Nanobody design against an acylphosphatase-like protein

The target is an acylphosphatase-like domain-containing protein from Methanomicrobiales.

Target sequence: MKRVKIISKGYVQGVGYREHVRNATFRKNISGYVQYLESDDVEIIAEGQESDLRNFIKEINVSEYPIDVQDMNVTWQEPTGDLKKFEIIRGDKDQELFELIDVAVTRLCRVFENTSMNQEK

Starting nanobody, numbered sequentially along the chain: QVQLQESGGGLVQAGGSLRLSCTYSGQTENILFMGWFRQAPGKERETVATINTLLNLTQYADAVKGRFTISRDNAKDTVYLEMNSLKPEDTAVYYCASRGIYYPGGRYTNWGQGTQVTVSS

Structure prediction before any mutation:
Amino acid sequence: MKRVKIISKGYVQGVGYREHVRNATFRKNISGYVQYLESDDVEIIAEGQESDLRNFIKEINVSEYPIDVQDMNVTWQEPTGDLKKFEIIRGDKDQELFELIDVAVTRLCRVFENTSMNQEK
Amino acid sequence: QVQLQESGGGLVQAGGSLRLSCTYSGQTENILFMGWFRQAPGKERETVATINTLLNLTQYADAVKGRFTISRDNAKDTVYLEMNSLKPEDTAVYYCASRGIYYPGGRYTNWGQGTQVTVSS
């Protein structure tokens, strides 16, 4: 049992990154949470087997439009054992709904206009 | 760049109506979302309503649903906010803003100067 605190930096808020992080826990028996910070960064706390956590860290270090992780600060910690599943900590209800629609429309626009150009900036 | 200019604010009694207009110009072909935001004294700025250019889907904050309508007129390069059944709580500076397809993240990057709406009881 290991614990890791991860701070992801870059274009990581409002782009579906929290869901990407939760999806990366599938089949890895990882507990913890992901949340937005006021600094435009994303905080991830994860507990599990070290090999699963290392694969998880690799999978969440992603640069696929609209997500662009530009830096990750990884700190290994003593496990608490108090985390039962992996959850997204969400904020204000209206802002969550605006983000959901924004991400869905952005990804749909990419499909219609040019999927080979989805990383254009 | 995109330039935005709001108009239509003013003083109105509770229960009254106003229509805000936002004219946009410049490099507008890449606009994916337009929105109306408001900031009351001593409060953080909040999203009021958004519209996307792909499907013209609209979204509203709970506080204004059923009372406010966002719409877009492409022939006039203008977005509107029709505000009905106004309440003193709607008093704020209202801002028009836009974001493009190529800016990663949900942050609106082009902002108007704002227009004051004051609702008296």

All structures and outcomes here are computed predictions, and none has been tested in the laboratory.

The first variant is L54A/G106L. In the binder's CDR2, L54 lies against target helix residues V105, L108, C109 and F112, while G106 in CDR3 only grazes target G14 and D102. The variant ranks higher and becomes the parent sequence. A54 keeps just a faint contact with target C109, but L106 settles among target V15, Y65, P66, D102 and V103. Binder Y102 gains contacts with target Y65 and E113, and binder Y103 gains a backbone hydrogen bond to target Y65. Filling this largely nonpolar pocket probably outweighs the loss in CDR2, although the mutations are not tested separately.

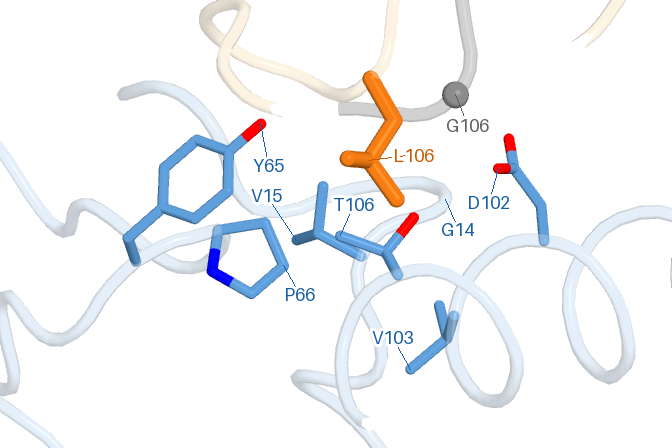
G106L beside target V15, Y65, P66 and V103, with the old residue in gray, the new one in orange and the target's residues in blue. Only one of the repeated predictions is pictured each time, with dashes for its possible hydrogen bonds; the text goes by what most predictions agree on, which may be fewer bonds.

P104E/L106F changes the CDR3 proline that rests on target Y11 and the leucine in the pocket. It ranks far lower, and the parent sequence stays. No reliable binding pose emerges, so there are no new contacts to read. Losing proline's restraint on the loop, adding a charge or crowding the pocket could each contribute.

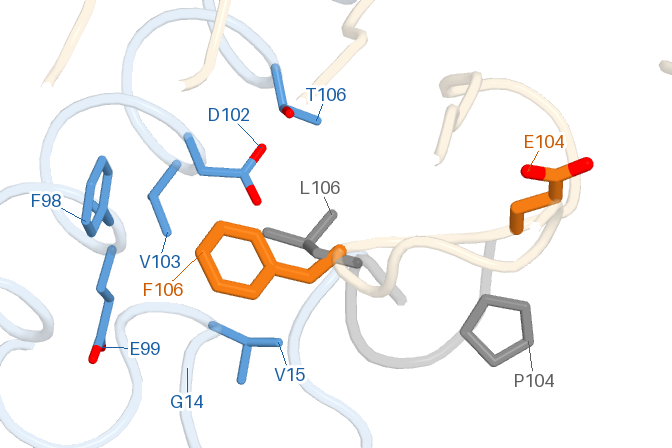
P104E/L106F laid onto the parent's pose, near target V15, F98, E99 and D102.

Y103S replaces a CDR3 tyrosine whose only steady contact is its backbone hydrogen bond to target Y65. The mutation is predicted to be strongly advantageous and joins the parent sequence. Serine keeps the bond, and binder R107 now reaches target Y11. The contacts explain little of so large a gain, but shedding an unused ring may let the loop sit more comfortably.

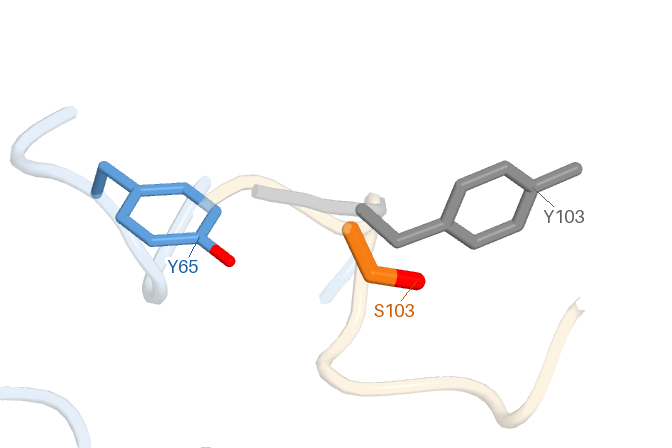
Y103S next to target Y65.

In N56G/L106F, the CDR2 asparagine has no lasting contact with the target, whereas L106 touches target V15, Y65, P66, D102, V103 and T106. This variant ranks far below the parent sequence. F106 meets the same residues and G56 meets none, but binder R99 loses its hydrogen bond to target T106. The ring may be too bulky to fit without disturbing its neighbors, though glycine could also loosen CDR2.

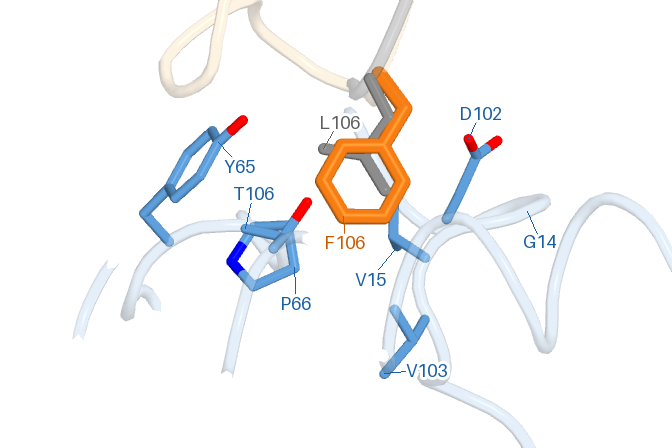
L106F among target V15, Y65, P66, D102, V103 and T106.

L32I alters a CDR1 leucine that lies across target V105, T106 and C109. The change is predicted to be damaging. I32 retains target T106 and C109 but misses V105, and binder Y102 comes away from target Y65. Since the two side chains are similarly hydrophobic, shape is the likely cause: isoleucine branches closer to the backbone and covers the helix differently.

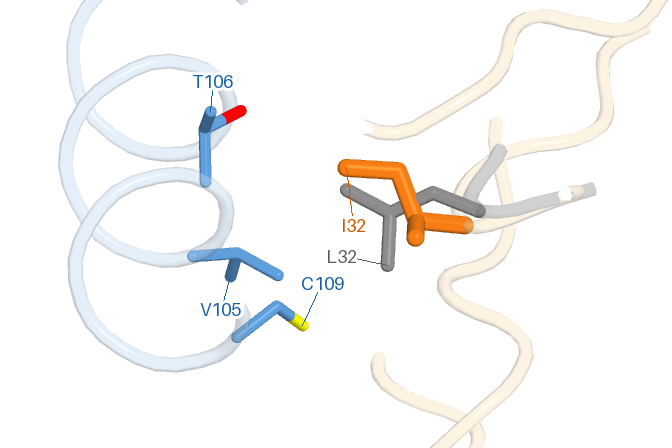
L32I against target V105, T106 and C109.

E29S removes a negative charge from a CDR1 position with no steady target contact. The mutation is predicted to be tolerated, ranking about level with the parent sequence, and is not carried forward. Serine makes no steady contact either, which suggests that this side chain matters little to the interface.

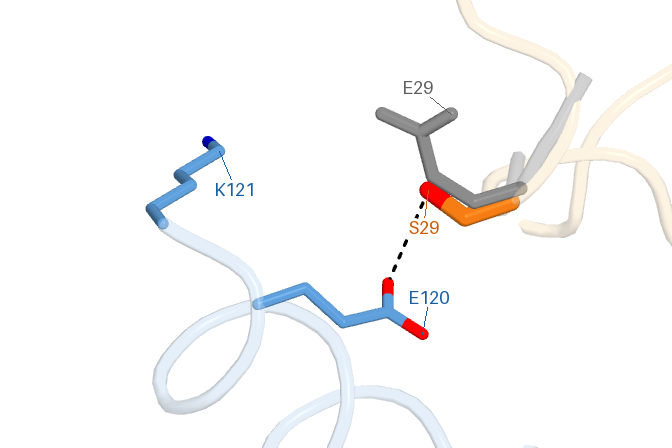
E29S with target E120 and K121.

R99G/I101Y changes two CDR3 residues. Binder R99 forms a salt bridge with target D102 and a hydrogen bond to T106, while binder I101 touches target C109 and makes a backbone hydrogen bond to Y65. The pair is predicted to be severely damaging, and the binder cannot be placed with confidence. Glycine cannot supply arginine's charge pairing, and tyrosine may crowd the helix, so either could be responsible.

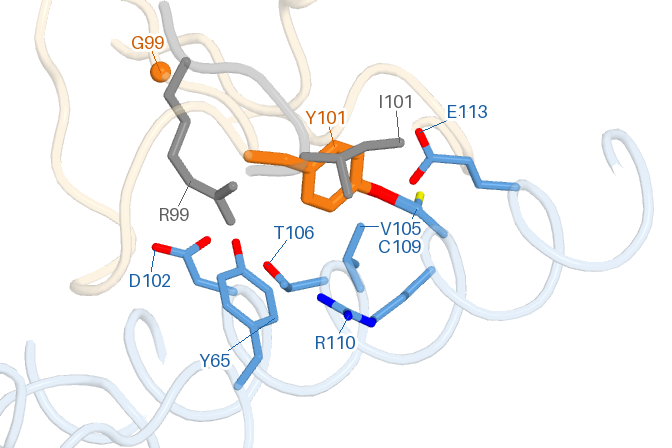
R99G/I101Y with target Y65, D102, T106 and C109.

Q27Y/N52L combines a CDR1 position that makes no stable contact with a CDR2 asparagine that leans on target V105. The ranking falls far lower. L52 still touches target V105 and Y27 stays unengaged, but contacts rearrange around them. Binder F33 trades target V105 for F98, binder L32 loses target C109, and binder T47 loses target F98. A new salt bridge from binder K65 to target D94 does not compensate. One possibility is that the asparagine helps hold CDR2 in shape.

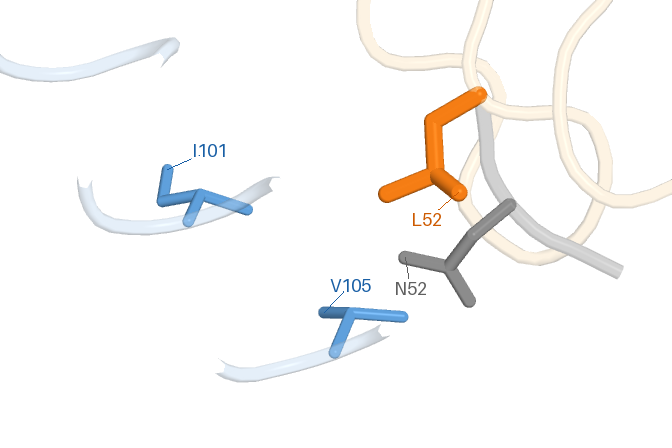
N52L beside target I101 and V105.

R99E/Y102T reverses the charge of the arginine paired with target D102 and shortens the tyrosine lying against target Y65, R110 and E113. The variant ranks far lower and yields no dependable pose. Glutamate would be expected to repel target D102, and threonine cannot span the surface that the ring covers. Their separate costs are unknown.

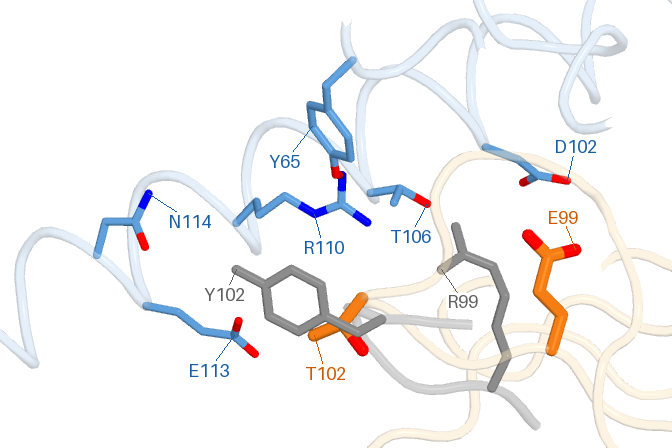
R99E/Y102T with target Y65, D102, R110 and E113.

F33G/R99F removes the CDR1 ring that covers target D102 and V105, and puts a ring in place of the arginine bonded to target D102 and T106. The prediction is heavily damaging, with no trustworthy placement of the binder. Target D102 would lose both a packing partner and a countercharge, a plausible reason for the drop.

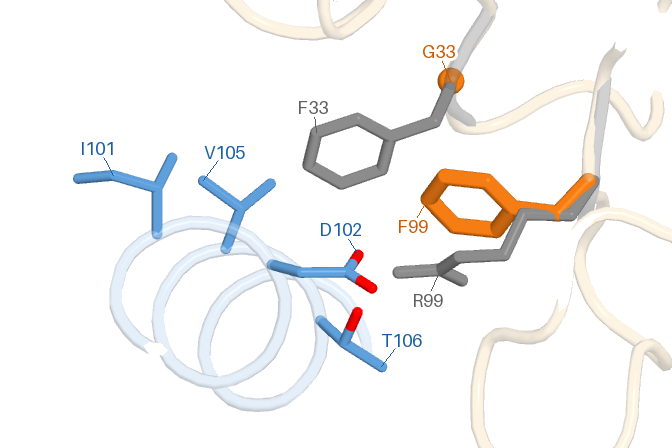
F33G/R99F laid onto the parent's pose, beside target I101, D102, V105 and T106.

S103I puts a branched hydrophobic residue where the binder's serine makes a backbone hydrogen bond to target Y65. On its own, this mutation ranks far lower, and the pose becomes uncertain. Together with the gain from Y103S, it suggests that this part of CDR3 suits a small polar residue better than a bulky one.

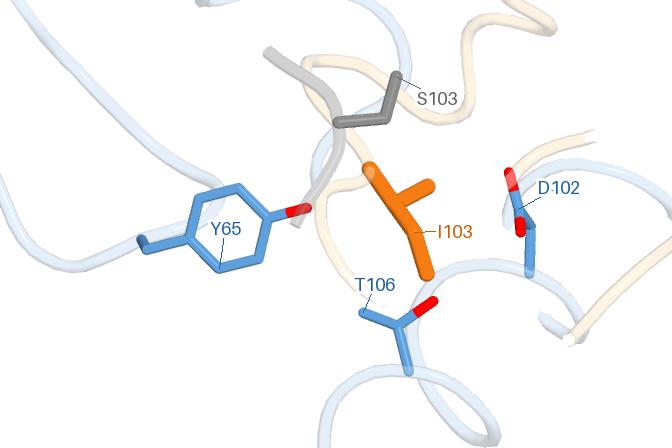
S103I laid onto the parent's pose, near target Y65, D102 and T106.

F33A/I101L trims the ring resting on target D102 and V105 and reshapes the CDR3 residue that contacts target Y65 and C109. It ranks lower than the parent sequence. L101 preserves the isoleucine's contacts, but A33 holds none and the binder shifts. Binder L55 picks up target I101 and binder L57 picks up target L97 and F98, while binder L32, T47 and N52 lose contacts. The missing ring seems the likelier cause, though the variant does not isolate it.

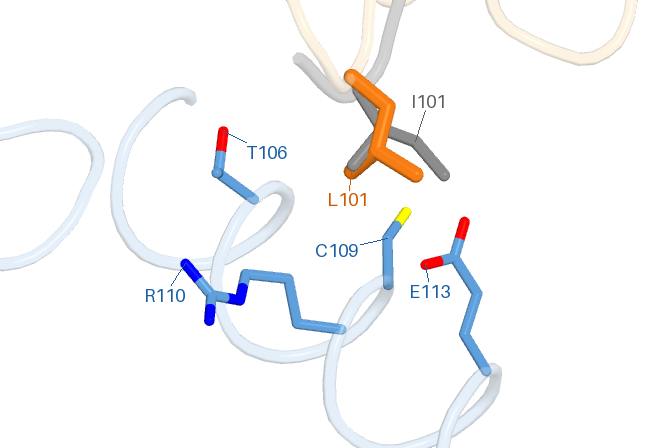
I101L near target T106, C109, R110 and E113.

S103F/L106V enlarges the serine bonded through the backbone to target Y65 and shortens the leucine in the pocket around target V15, P66 and V103. The combination is predicted to be very damaging, and no convincing complex forms. Bulk at binder position 103 is again a suspect, and valine may also leave the pocket underfilled.

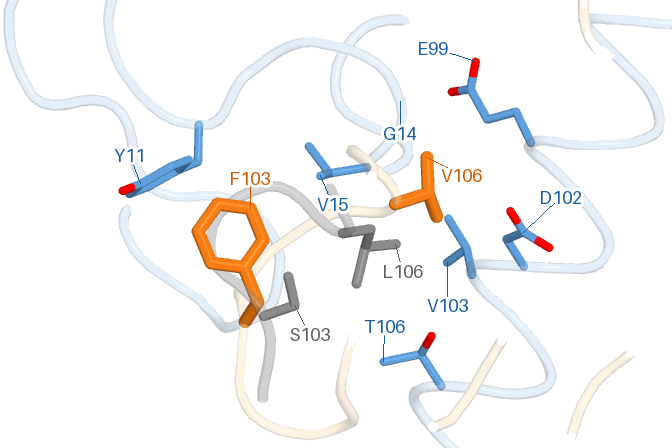
S103F/L106V with target Y11, V15, D102 and V103.

L57F/Q59D acts on CDR2, where L57 touches target I101 and Q59 lies against target L97 and F98. This variant ranks much lower. The pose moves, neither new residue keeps a steady contact, and binder R107 leaves target Y11. A short, charged aspartate is probably a poor match for this hydrophobic patch, and the phenylalanine may not fit where leucine does.

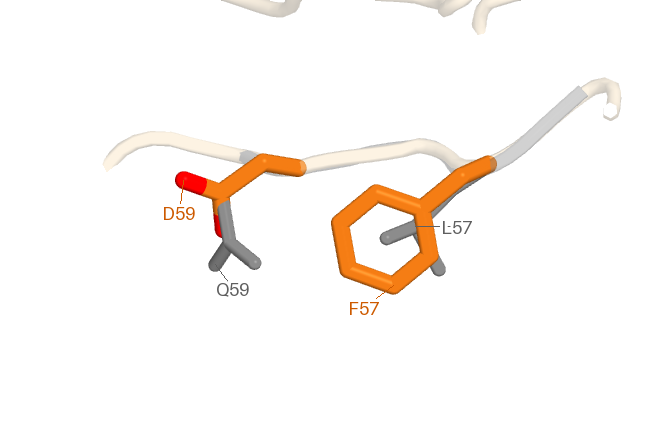
L57F/Q59D with the parent binder laid onto the new pose and no target residue close enough to draw.

L106R introduces a long, charged side chain where leucine sits among target V15, Y65, P66, D102, V103 and T106. It is predicted to be strongly damaging and leaves no reliable pose. Although target D102 is acidic, the pocket is mostly nonpolar, so burying arginine there probably costs more than any charge pairing returns.

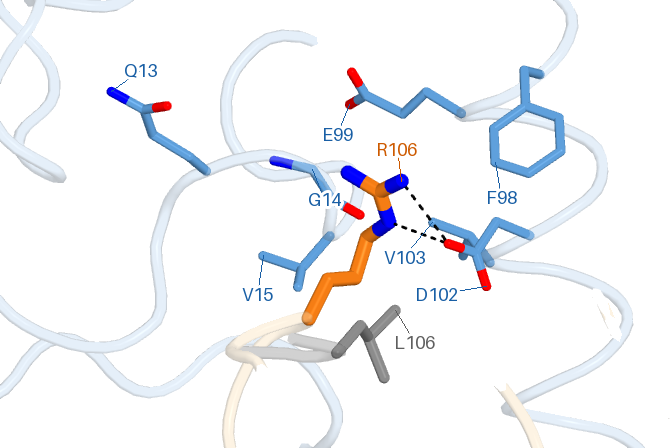
L106R near target G14, V15, E99, D102 and V103.

L57I/R107V changes the CDR2 leucine on target I101 and the CDR3 arginine on target Y11. The result ranks lower. I57 only brushes target I101 and V105, and V107 has no steady contact. Both replacements branch near the backbone and appear to lack the reach of the originals.

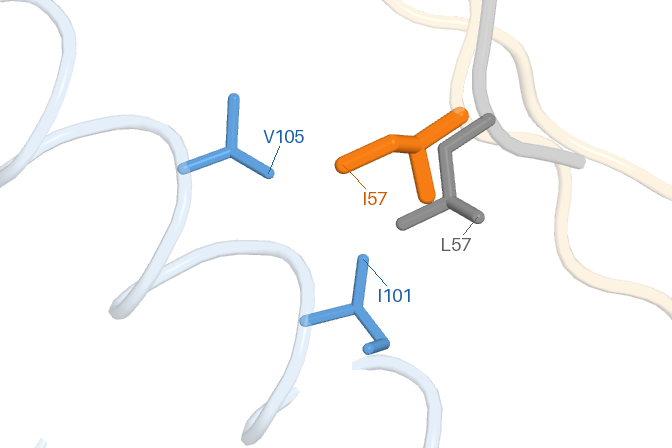
L57I beside target I101 and V105.

L32F/S103Y enlarges the leucine on target V105, T106 and C109 and restores tyrosine at the position bonded to target Y65. It ranks far below the parent sequence. Both positions keep their contacts, and binder A61 gains target F98, but binder R107 loses target Y11. Undoing the favorable Y103S mutation could account for much of the decline, leaving the effect of F32 unclear.

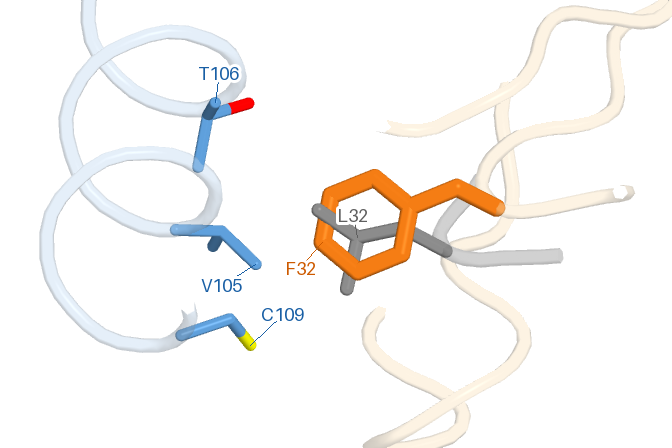
L32F against target V105, T106 and C109.

M34L/L55F changes one residue in CDR1 and one in CDR2, neither in steady contact with the target. The variant is predicted to be advantageous, and both mutations are kept. L34 remains off the interface, while F55 lies on target V105 and L108, part of the hydrophobic surface that binder L54 covers in the starting design. This added packing is the likely benefit, although an internal effect of L34 cannot be excluded.

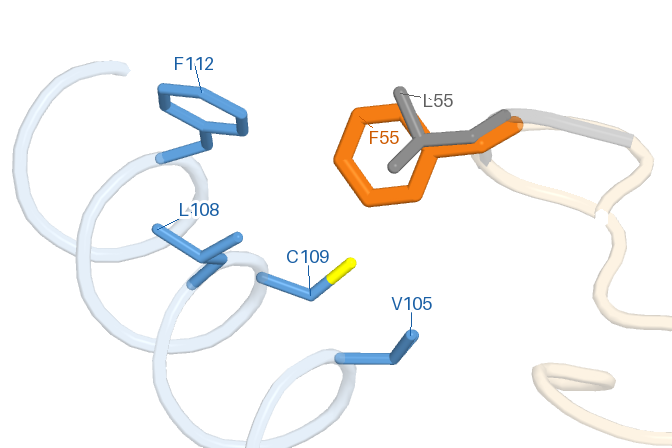
L55F with target V105, L108, C109 and F112.

The best design overall is M34L/L54A/L55F/Y103S/G106L. It ranks far higher than the starting nanobody, and its interface is predicted with confidence.

Final sequence: QVQLQESGGGLVQAGGSLRLSCTYSGQTENILFLGWFRQAPGKERETVATINTAFNLTQYADAVKGRFTISRDNAKDTVYLEMNSLKPEDTAVYYCASRGIYSPGLRYTNWGQGTQVTVSS

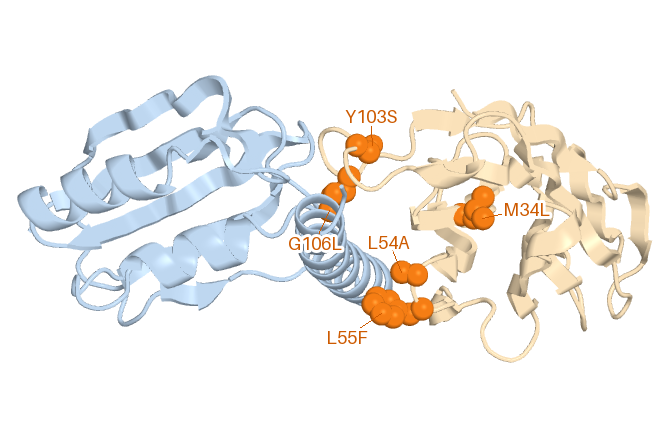
The whole final complex, with the target in pale blue, the binder in pale orange and the side chains that differ from the start as orange spheres.

The predictions favor a binder that covers the target's helical surface from F98 to E113 while CDR3 reaches the loops bearing target Y11, V15, Y65 and P66. At binder position 106 they favor a medium-sized aliphatic side chain, leucine, in the pocket between helix and loops. Arginine there is predicted to be damaging, as are the paired variants containing phenylalanine or valine. Binder position 103 does best with a small residue, serine ranking far above tyrosine or isoleucine. Binder R99 supplies the positive charge opposite target D102, and every variant replacing it ranks far lower, though each carries a second mutation. The same caveat applies to keeping binder I101, Y102 and P104, which provide the loop's other packing.

Along the helix, the predictions favor hydrophobic side chains of particular shapes: leucine over isoleucine at binder position 32 and, on evidence from paired mutations, rings at 33 and 55 near target V105 and leucine at 57. The neutral polar binder residues N52 and Q59 are best retained, with Q59 joining framework T47 and T50 around target F98, while binder position 29 tolerates serine. The changes to avoid are bulk at binder position 103, charge in the pocket or against target L97 and F98, and loss of the partners of target D102.